Student: The target is a barstar family protein from Streptomyces, and both chains are numbered sequentially from their first residue.
Target sequence: MEEVVHLDGGQISTKSGFYCALGEAVNGPGGYFGSNLDALADCISSGFGEGPPARIIWRNFQASQESLDRAFLDSIVGLMREFRVDLATC
Starting binder sequence: MSREELERNIEILSGLAERLAGKSSDEVARILRSLPPETREALEELRRMRKSKKNRRIIDALVRGRFSQKPEKIVDFIRYSAAYLRELLRRQ

Folding the sequences together gives this model.
Amino acid sequence: MEEVVHLDGGQISTKSGFYCALGEAVNGPGGYFGSNLDALADCISSGFGEGPPARIIWRNFQASQESLDRAFLDSIVGLMREFRVDLATC
Amino acid sequence: MSREELERNIEILSGLAERLAGKSSDEVARILRSLPPETREALEELRRMRKSKKNRRIIDALVRGRFSQKPEKIVDFIRYSAAYLRELLRRQ
């Protein structure tokens, strides 16, 4: 339950890529942890799959910022804050 | 999973998602319970990739047609599965 997962922003350039990277980070190869904001909220709150990690470290975040729109990133940050998942960007 | 296997499973899963799109819950359940052998095998390959028992149960429920979720969530999950395999293919 108290796990930390890592995302590599250098490998995340689309919304789909984000969800795939997160699913793999949380649940291993082939893992699923949501495919859109509603599905992600369901997974965090007790929907499909495993419970949320305690912390997500999004490395190389600037590379993702260059590819993903601000509204999407703000939505992810807001969702994580709402459900008390610690999201760190570096 | 080989490049050929990824390409095949992407095509199969994408086709399944298209077949289920717009269908009622009853129709989705019926289709999922009568999947062609190649489609069932594609889902089994996805199942074997996963280390989490809970995550494997999602695929088990899907194959048995016992999903209680809305039809569009089932379609989204299958589309996600195809997208994930495309991501693996891109990494090769």
The structures and the binding outcomes we discuss are all computed, and no experiment stands behind them. The first round makes M49P/Y80W, at the end of helix 3 and in helix 5 of the binder. Is predicted binding preserved?

Tutor: No, it's predicted to be reduced, so the starting design remains the running best. There, the binder's Tyr80 packs against the target's Cys20, Gly31, Tyr32 and Ser35 and hydrogen-bonds to the backbone of Gly31. Met49 only grazes Pro29 and Gly30. The variant has no reliable modelled placement, so its new contacts are unknown. Trp is bulkier than Tyr and may fit poorly, but the two substitutions aren't separated.

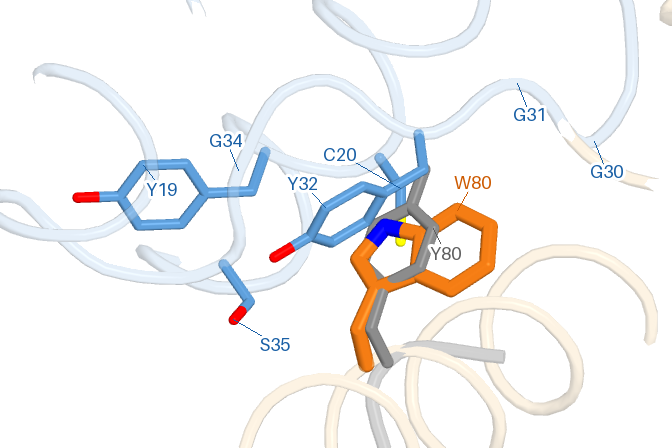
Close-up of Y80W, with the old side chain in gray, the new one in orange and the target's residues, including Cys20, Gly31, Tyr32 and Ser35, in blue. Throughout, dashed lines are the polar contacts of just the one model drawn; some don't hold up in repeat predictions, and the text doesn't count them.

Student: The next round tries K51H/K54H/N55T/Y80V. Position 51 is in the loop before helix 4, 54 and 55 are in helix 4, and 80 is in helix 5. Could I order it without worrying about losing binding?

Tutor: No, binding likely drops, and by a wide margin. The running best is unchanged. Its Lys54 packs on the target's Gly49 and Glu50, while Asn55 packs on Asn27 and hydrogen-bonds to the backbone of Tyr32. Lys51 has no steady contact. Val80 has neither the ring nor the hydroxyl of Tyr80, a plausible part of the loss, though four changes came together and the model can't place the variant confidently.

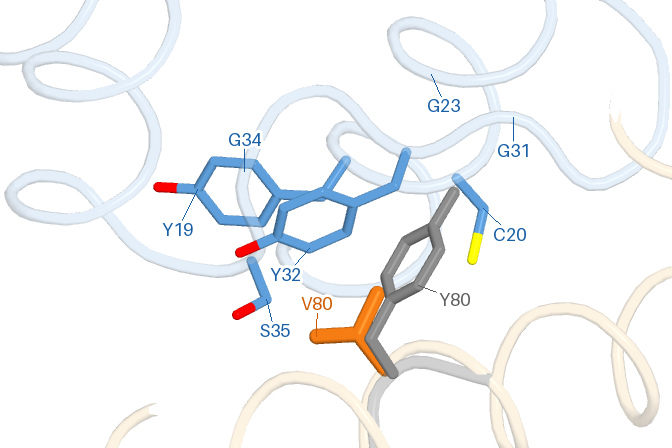
Close-up of Y80V, laid onto the earlier design's pose, with the target's Cys20, Gly31, Tyr32 and Ser35.

Student: Now Q69P/K73N, in the loop before helix 5 and in helix 5 itself. How would you describe the impact on binding?

Tutor: Negative, most likely, so neither substitution is carried forward. In the running best, Gln69 packs on the target's Phe48, and Lys73 forms a salt bridge with Asp42. Asn73 is shorter and uncharged, so it can't keep that salt bridge. Whether this causes the predicted drop is unclear, because Pro69 arrives at the same time and the variant's pose is uncertain.

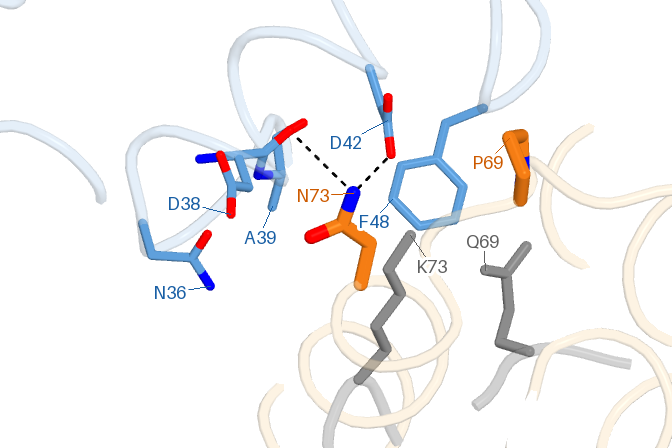
Close-up of Q69P and K73N, with the target's Asp42 and Phe48.

Student: The next round makes K54D/N55T, two neighbors in helix 4. Does that sacrifice binding strength?

Tutor: No, predicted strength is about the same, but with no gain the running best stays. Asp54 still packs on the target's Gly49, adds Phe48, and hydrogen-bonds to the backbone of Gly49, while the Glu50 contact goes. Thr55 loses Asn55's packing on Asn27 and its hydrogen bond to the backbone of Tyr32, keeping only slight contacts. Perhaps the new contacts at 54 offset the losses at 55.

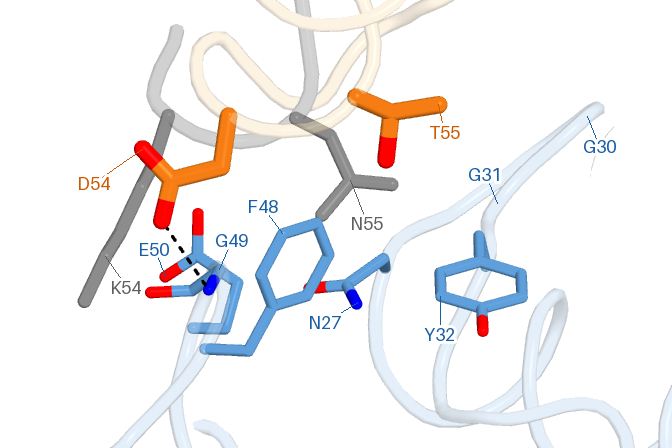
Close-up of K54D and N55T, with the target's Asn27, Tyr32, Phe48, Gly49 and Glu50.

Student: Next is F77M/Y84F, both in helix 5. Is it an improvement over the running best?

Tutor: No, it's a predicted step backward, and the running best holds. Its Phe77 packs on the target's Tyr32. Its Tyr84 packs on Cys20, Glu24 and Gly30, with hydrogen bonds to Glu24 and to the backbone of Gly30. Phe84 has no hydroxyl and can't make those side-chain hydrogen bonds, which probably hurts. Met77 may contribute too, and no dependable pose shows what replaces the old contacts.

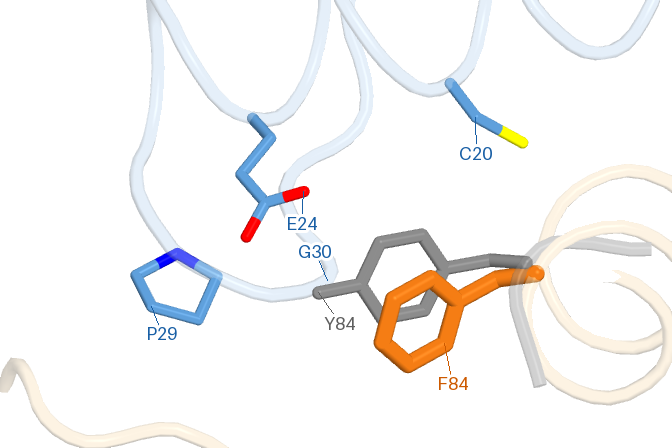
Close-up of Y84F, with the target's Cys20, Glu24, Pro29 and Gly30.

Student: This round keeps Phe77 and tries K51E/K54E/Y84F/E87R, spanning the loop, helix 4 and helix 5. Is binding preserved?

Tutor: No, it's predicted to be reduced, and the running best is retained. Tyr84's hydrogen bonds to the target's Glu24 and the Gly30 backbone are again at stake, because Phe84 lacks the hydroxyl. Lys54 gives up its positive charge, and Glu87, which merely brushes Gly17, becomes Arg. The modelled pose isn't trustworthy, so the blame can't be divided among the four.

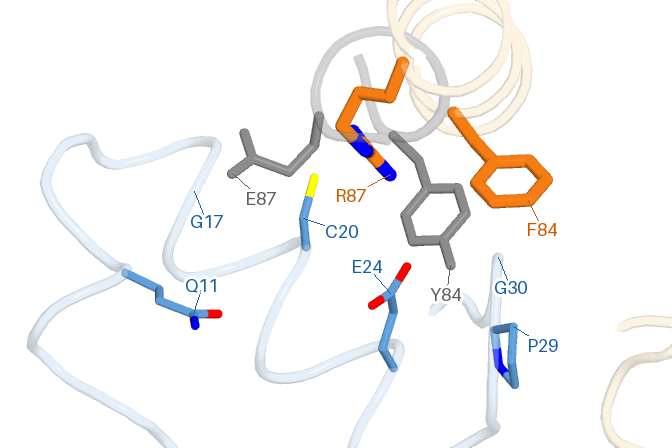
Close-up of Y84F and E87R, with the target's Gln11, Gly17, Cys20, Glu24 and Gly30.

Student: Then R50K/K54R/A83S/Y84W, with position 50 in the loop and 83 and 84 in helix 5. Can I order that safely?

Tutor: No, binding likely drops, and heavily; nothing is carried forward. The running best's Arg50 packs on the target's Gly30 and hydrogen-bonds to its backbone, and Ala83 lightly touches Ser16 and Cys20. R50K and K54R both preserve positive charge. Trp84 is larger than Tyr and has no hydroxyl, so it's a reasonable suspect, but only a suspect while the variant lacks a clear pose and carries three other changes.

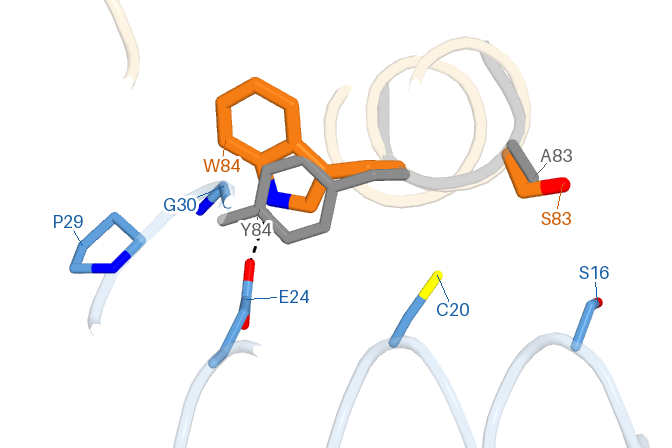
Close-up of A83S and Y84W, with the target's Ser16, Cys20, Glu24, Pro29 and Gly30.

Student: Y80N is a single substitution in helix 5. What is its impact on binding?

Tutor: Negative, most likely, and large, so Tyr80 stays in the running best. Here nothing else changes, so the predicted loss belongs to this position. Asn is polar but has no aromatic ring, which suggests that polarity alone can't replace Tyr80's packing on the target's Cys20, Gly31, Tyr32 and Ser35. The model offers no firm placement for Asn80.

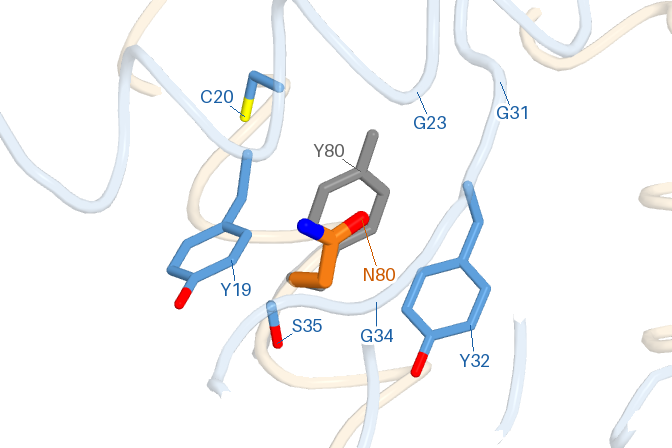
Close-up of Y80N, with the target's Cys20, Gly31, Tyr32 and Ser35.

Student: The next round makes M49P/R50Y/I58F/Q69V, touching helix 3, both loops and helix 4. Does it sacrifice strength?

Tutor: No, strength is predicted to hold roughly level, which leaves the running best in place. Pro49 still lightly touches the target's Pro29 and Gly30, and Tyr50 packs on Gly30 without Arg50's hydrogen bond. Phe58 and Val69 lose steady contact with Phe48. Elsewhere, Lys51 gains a backbone-to-backbone hydrogen bond with Pro29, Ser52 packs on Asn27, and Lys54 trades Glu50 for Phe48. These gains may balance the losses.

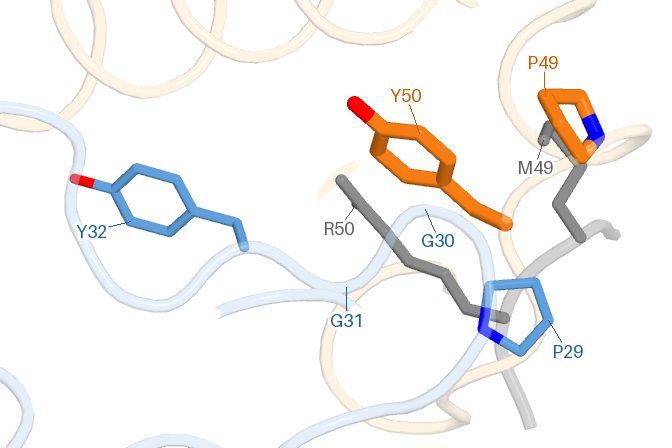
Close-up of M49P and R50Y, with the target's Pro29, Gly30, Gly31 and Tyr32.

Student: E87W, alone, in helix 5. Is it an improvement over the running best?

Tutor: Yes, a large predicted improvement, and E87W becomes part of the new running best. Glu87 barely reached the target's Gly17. Trp87 packs on Cys20, Ala21 and Glu24 and hydrogen-bonds to the backbone of Gln11. The likely reason is its large aromatic surface. The gain comes even though contacts from Lys54 to Glu50, Gln69 to Phe48 and Lys73 to Asp42 are lost.

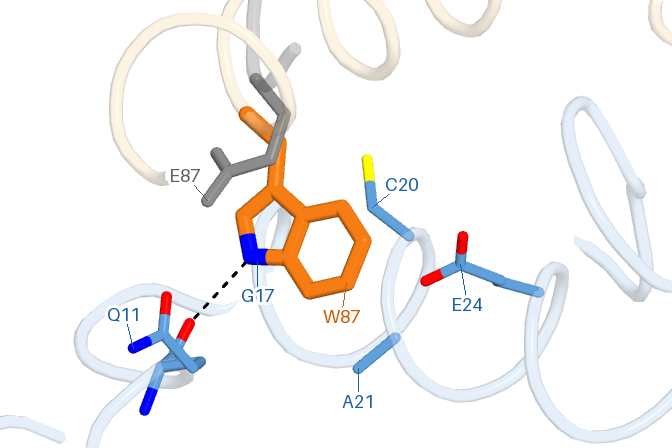
Close-up of E87W, with the target's Gln11, Gly17, Cys20, Ala21 and Glu24.

Student: From that design, S52L/N55F/Y80M/L88G changes the loop, helix 4 and helix 5. Is binding preserved?

Tutor: No, it's predicted to be strongly reduced, and the E87W design remains the running best. There, Asn55 packs on the target's Asn27 and Phe48, Tyr80 still holds its site around Gly31 and Tyr32, Ser52 makes slight contacts, and Leu88 makes none that last. Met80 is greasy but not aromatic, a possible weakness. Without a settled pose, the four effects can't be separated.

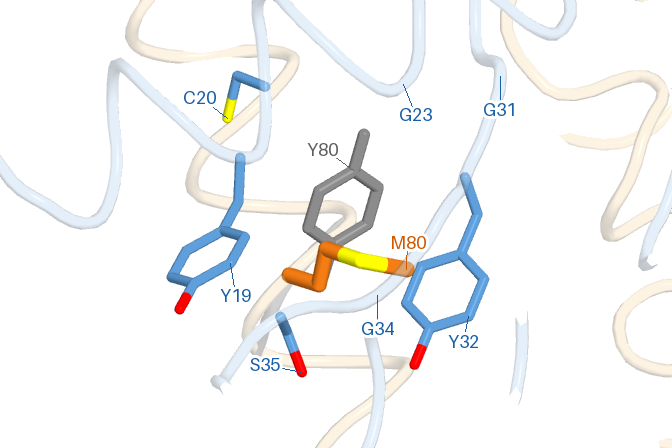
Close-up of Y80M, laid onto the earlier design's pose, with the target's Tyr19, Cys20, Gly31, Tyr32 and Ser35.

Student: Now R50N/K73F, in the loop and helix 5. Can I order it without worrying?

Tutor: Yes, binding should improve, by a large predicted margin, and both substitutions join the running best. Asn50 still packs on the target's Gly30 but loses Arg50's hydrogen bond. Lys73 only grazed Asp42, whereas Phe73 packs on Tyr32, a plausible aromatic gain. The binder's Asp76 also picks up hydrogen bonds to Tyr32 and Ser35, and Asn55 packs on Gly31. The pair isn't split, so neither gets sole credit.

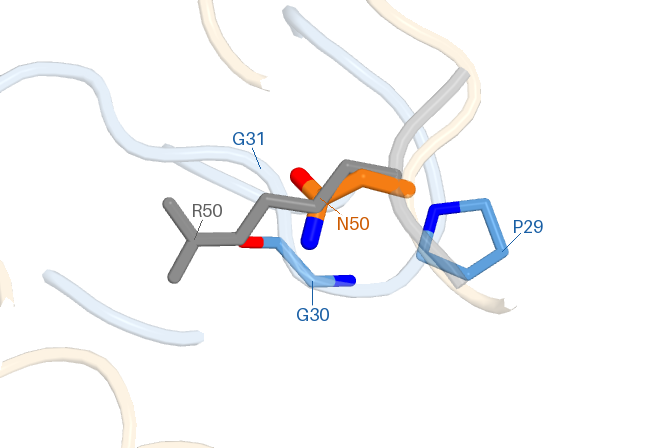
Close-up of R50N, with the target's Pro29, Gly30 and Gly31.

Student: Next, K51A/S52A/F77A/Y84N trims two loop residues and two in helix 5. What's the impact?

Tutor: Negative, most likely, and large, so the running best doesn't change. The whole pose shifts. Ala51 and Ala52 lose packing on the target's Pro29 and Asn27, while Ala77 still packs on Tyr32. Asn84 hydrogen-bonds to the backbones of Cys20 and Gly30 but loses the bond to Glu24 and much of Tyr84's packing, plausibly because it is small and has no ring. Lys54's new salt bridge with Glu3 doesn't rescue the prediction.

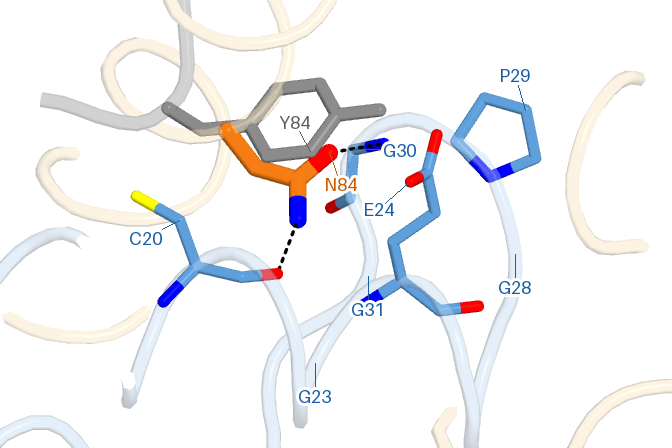
Close-up of Y84N, with the target's Cys20, Glu24, Pro29 and Gly30.

Student: Y84W, this time on its own. Does it sacrifice binding strength?

Tutor: Yes, much of it is predicted to be sacrificed, and Tyr84 stays in the running best. Trp84 still packs on the target's Cys20, Pro29 and Gly30, but both hydrogen bonds, to Glu24 and to the Gly30 backbone, disappear. With a single substitution, the inference is cleaner: aromatic bulk doesn't make up for the missing hydroxyl here.

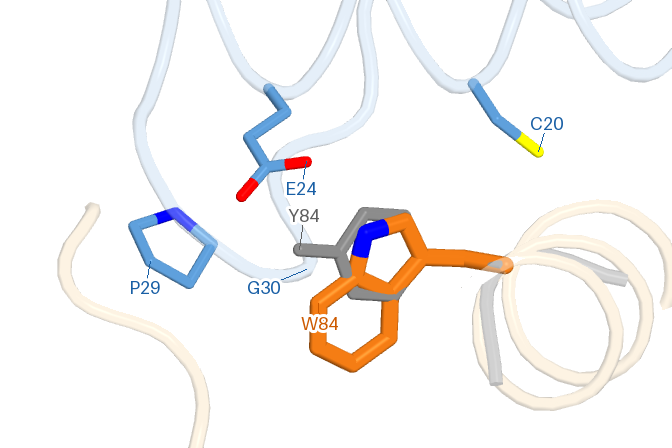
Close-up of Y84W, with the target's Cys20, Glu24, Pro29 and Gly30.

Student: Then M49I/S52N/N55L/Y80H, across helix 3, the loop, helix 4 and helix 5. Is it an improvement?

Tutor: Yes, a plain predicted improvement, and all four enter the running best. Leu55 packs on the target's Asn27, Gly31, Tyr32 and Phe48, where Asn55 packed only on Gly31; a greasier side chain probably suits that surface. Asn52 exchanges packing on Asn27 for a hydrogen bond to Glu50. His80, still a polar ring, keeps the bond to the Gly31 backbone. Ile49 keeps Pro29 but loses Gly30. The credit is shared.

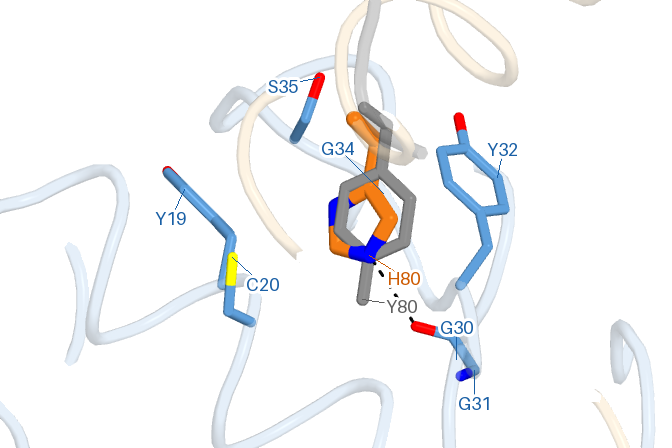
Close-up of Y80H, with the target's Cys20, Gly31, Tyr32 and Ser35.

Student: Now N50Y/W87E, in the loop and helix 5. Is binding preserved?

Tutor: No, it's predicted to be reduced, so Asn50 and Trp87 remain in the running best. Tyr50 keeps packing on the target's Gly30 and adds a hydrogen bond to its backbone. Glu87 loses all of Trp87's steady contacts with Gln11, Cys20, Ala21 and Glu24. Losing that aromatic surface is the likelier cause, though the two changes came together.

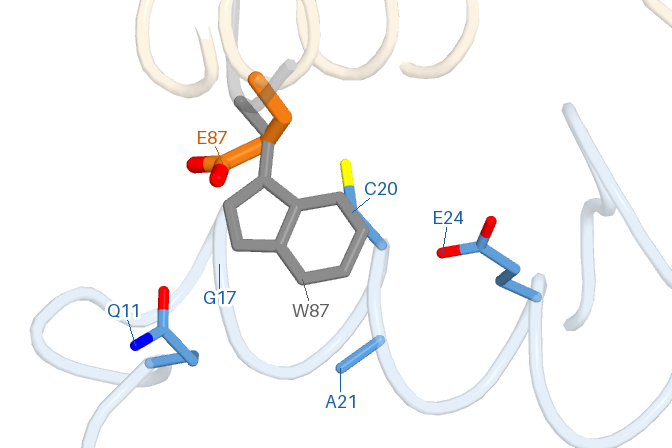
Close-up of W87E, with the target's Gln11, Cys20, Ala21 and Glu24.

Student: What about N50R/K54G/L55N/F73H, spread over the loop, helix 4 and helix 5?

Tutor: Binding likely drops, and sharply; the running best stands. Arg50 does regain a hydrogen bond to the target's Gly30 backbone. But Gly54 has no side chain to hold Gly49, Asn55 keeps only Tyr32, and His73 barely touches Tyr32 where Phe73 packed on both Tyr32 and Phe48. Lost nonpolar packing at 55 and 73 is a reasonable explanation, not an isolated one.

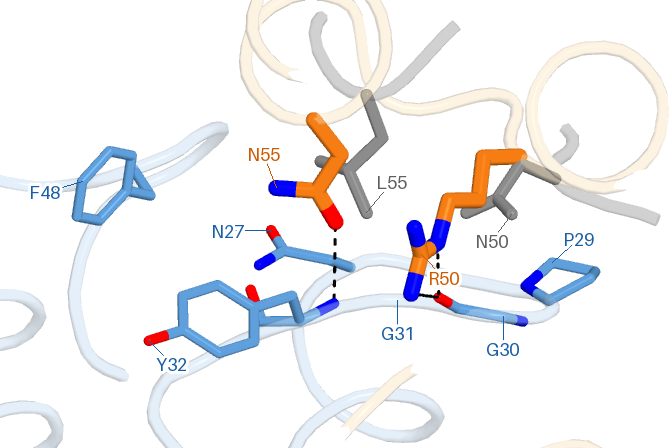
Close-up of N50R and L55N, with the target's Asn27, Gly30, Tyr32 and Phe48.

Student: L55A/F73Y changes helix 4 and helix 5. How would you describe its impact?

Tutor: Negative, most likely, and large, so neither is kept in the running best. Ala55 is too small to hold any of Leu55's steady contacts with the target's Asn27, Gly31, Tyr32 and Phe48. Tyr73 still packs on Tyr32 but loses Phe48. The shrinkage at 55 probably matters, but F73Y may share the blame.

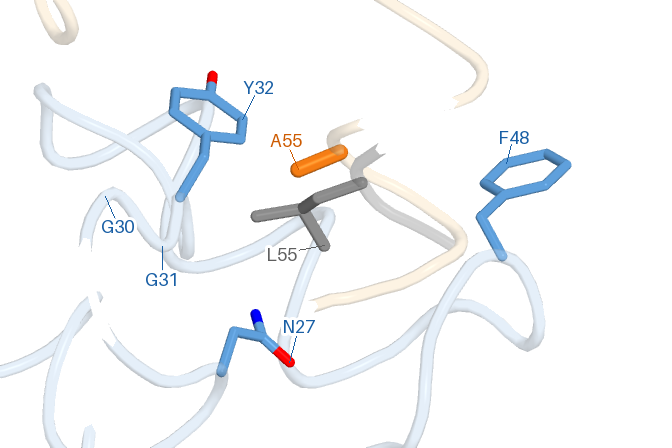
Close-up of L55A, with the target's Asn27, Gly31, Tyr32 and Phe48.

Student: And K54A, a single substitution in helix 4. Does it sacrifice strength?

Tutor: No, strength is predicted to be essentially preserved, but without a gain the running best keeps Lys54. Ala54 gives up the hydrogen bond to the target's Gly49 backbone and nearly all the packing there, while Asn52 newly packs on Asn27. The modelled interface seems not to depend on Lys54's side chain.

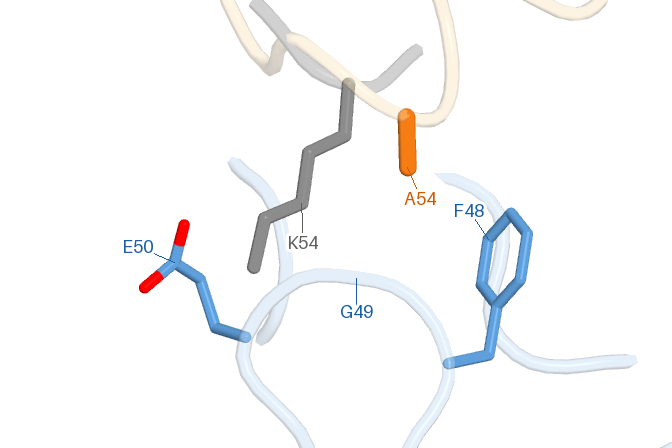
Close-up of K54A, with the target's Phe48, Gly49 and Glu50.

Student: So which design is the overall best?

Tutor: The one from the M49I/S52N/N55L/Y80H round, which also carries E87W and R50N/K73F. It is predicted to be far better than the start.
Final binder sequence: MSREELERNIEILSGLAERLAGKSSDEVARILRSLPPETREALEELRRINKNKKLRRIIDALVRGRFSQKPEFIVDFIRHSAAYLRWLLRRQ

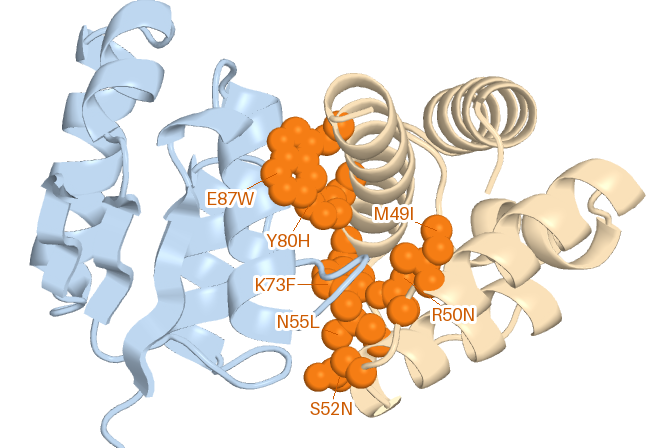
The whole final complex, with the target in pale blue, the binder in pale orange and the side chains that differ from the start as orange spheres.

Student: What does this target want from a binder?

Tutor: The predictions favor a helix 5 that presents a row of well-matched side chains. Position 84 wants Tyr, whose ring packs near the target's Cys20 and Gly30 while its side chain also bonds to Glu24; Trp fails there on its own, and Phe and Asn fail in combinations. Position 87 wants Trp over the patch formed by Gln11, Cys20, Ala21 and Glu24, the clearest single gain. Position 80 wants a polar ring beside Gly31 and Tyr32: Tyr serves, His works within a winning group, and Asn alone is very costly.

Around the target's Tyr32 and Phe48, nonpolar bulk looks best, with Leu at 55 and Phe at 73, although both were only tested alongside other changes. Asn at 50 and 52 and Ile at 49 belong to the best design, but their separate worth is unknown. Position 54 is forgiving, at least toward Ala.

What to avoid is shrinking 55, removing the ring at 80, or trading away Tyr84's hydroxyl. More contacts at one spot don't guarantee a better prediction, either: Arg or Tyr at 50 gains a hydrogen bond to Gly30 in rounds that still lose overall.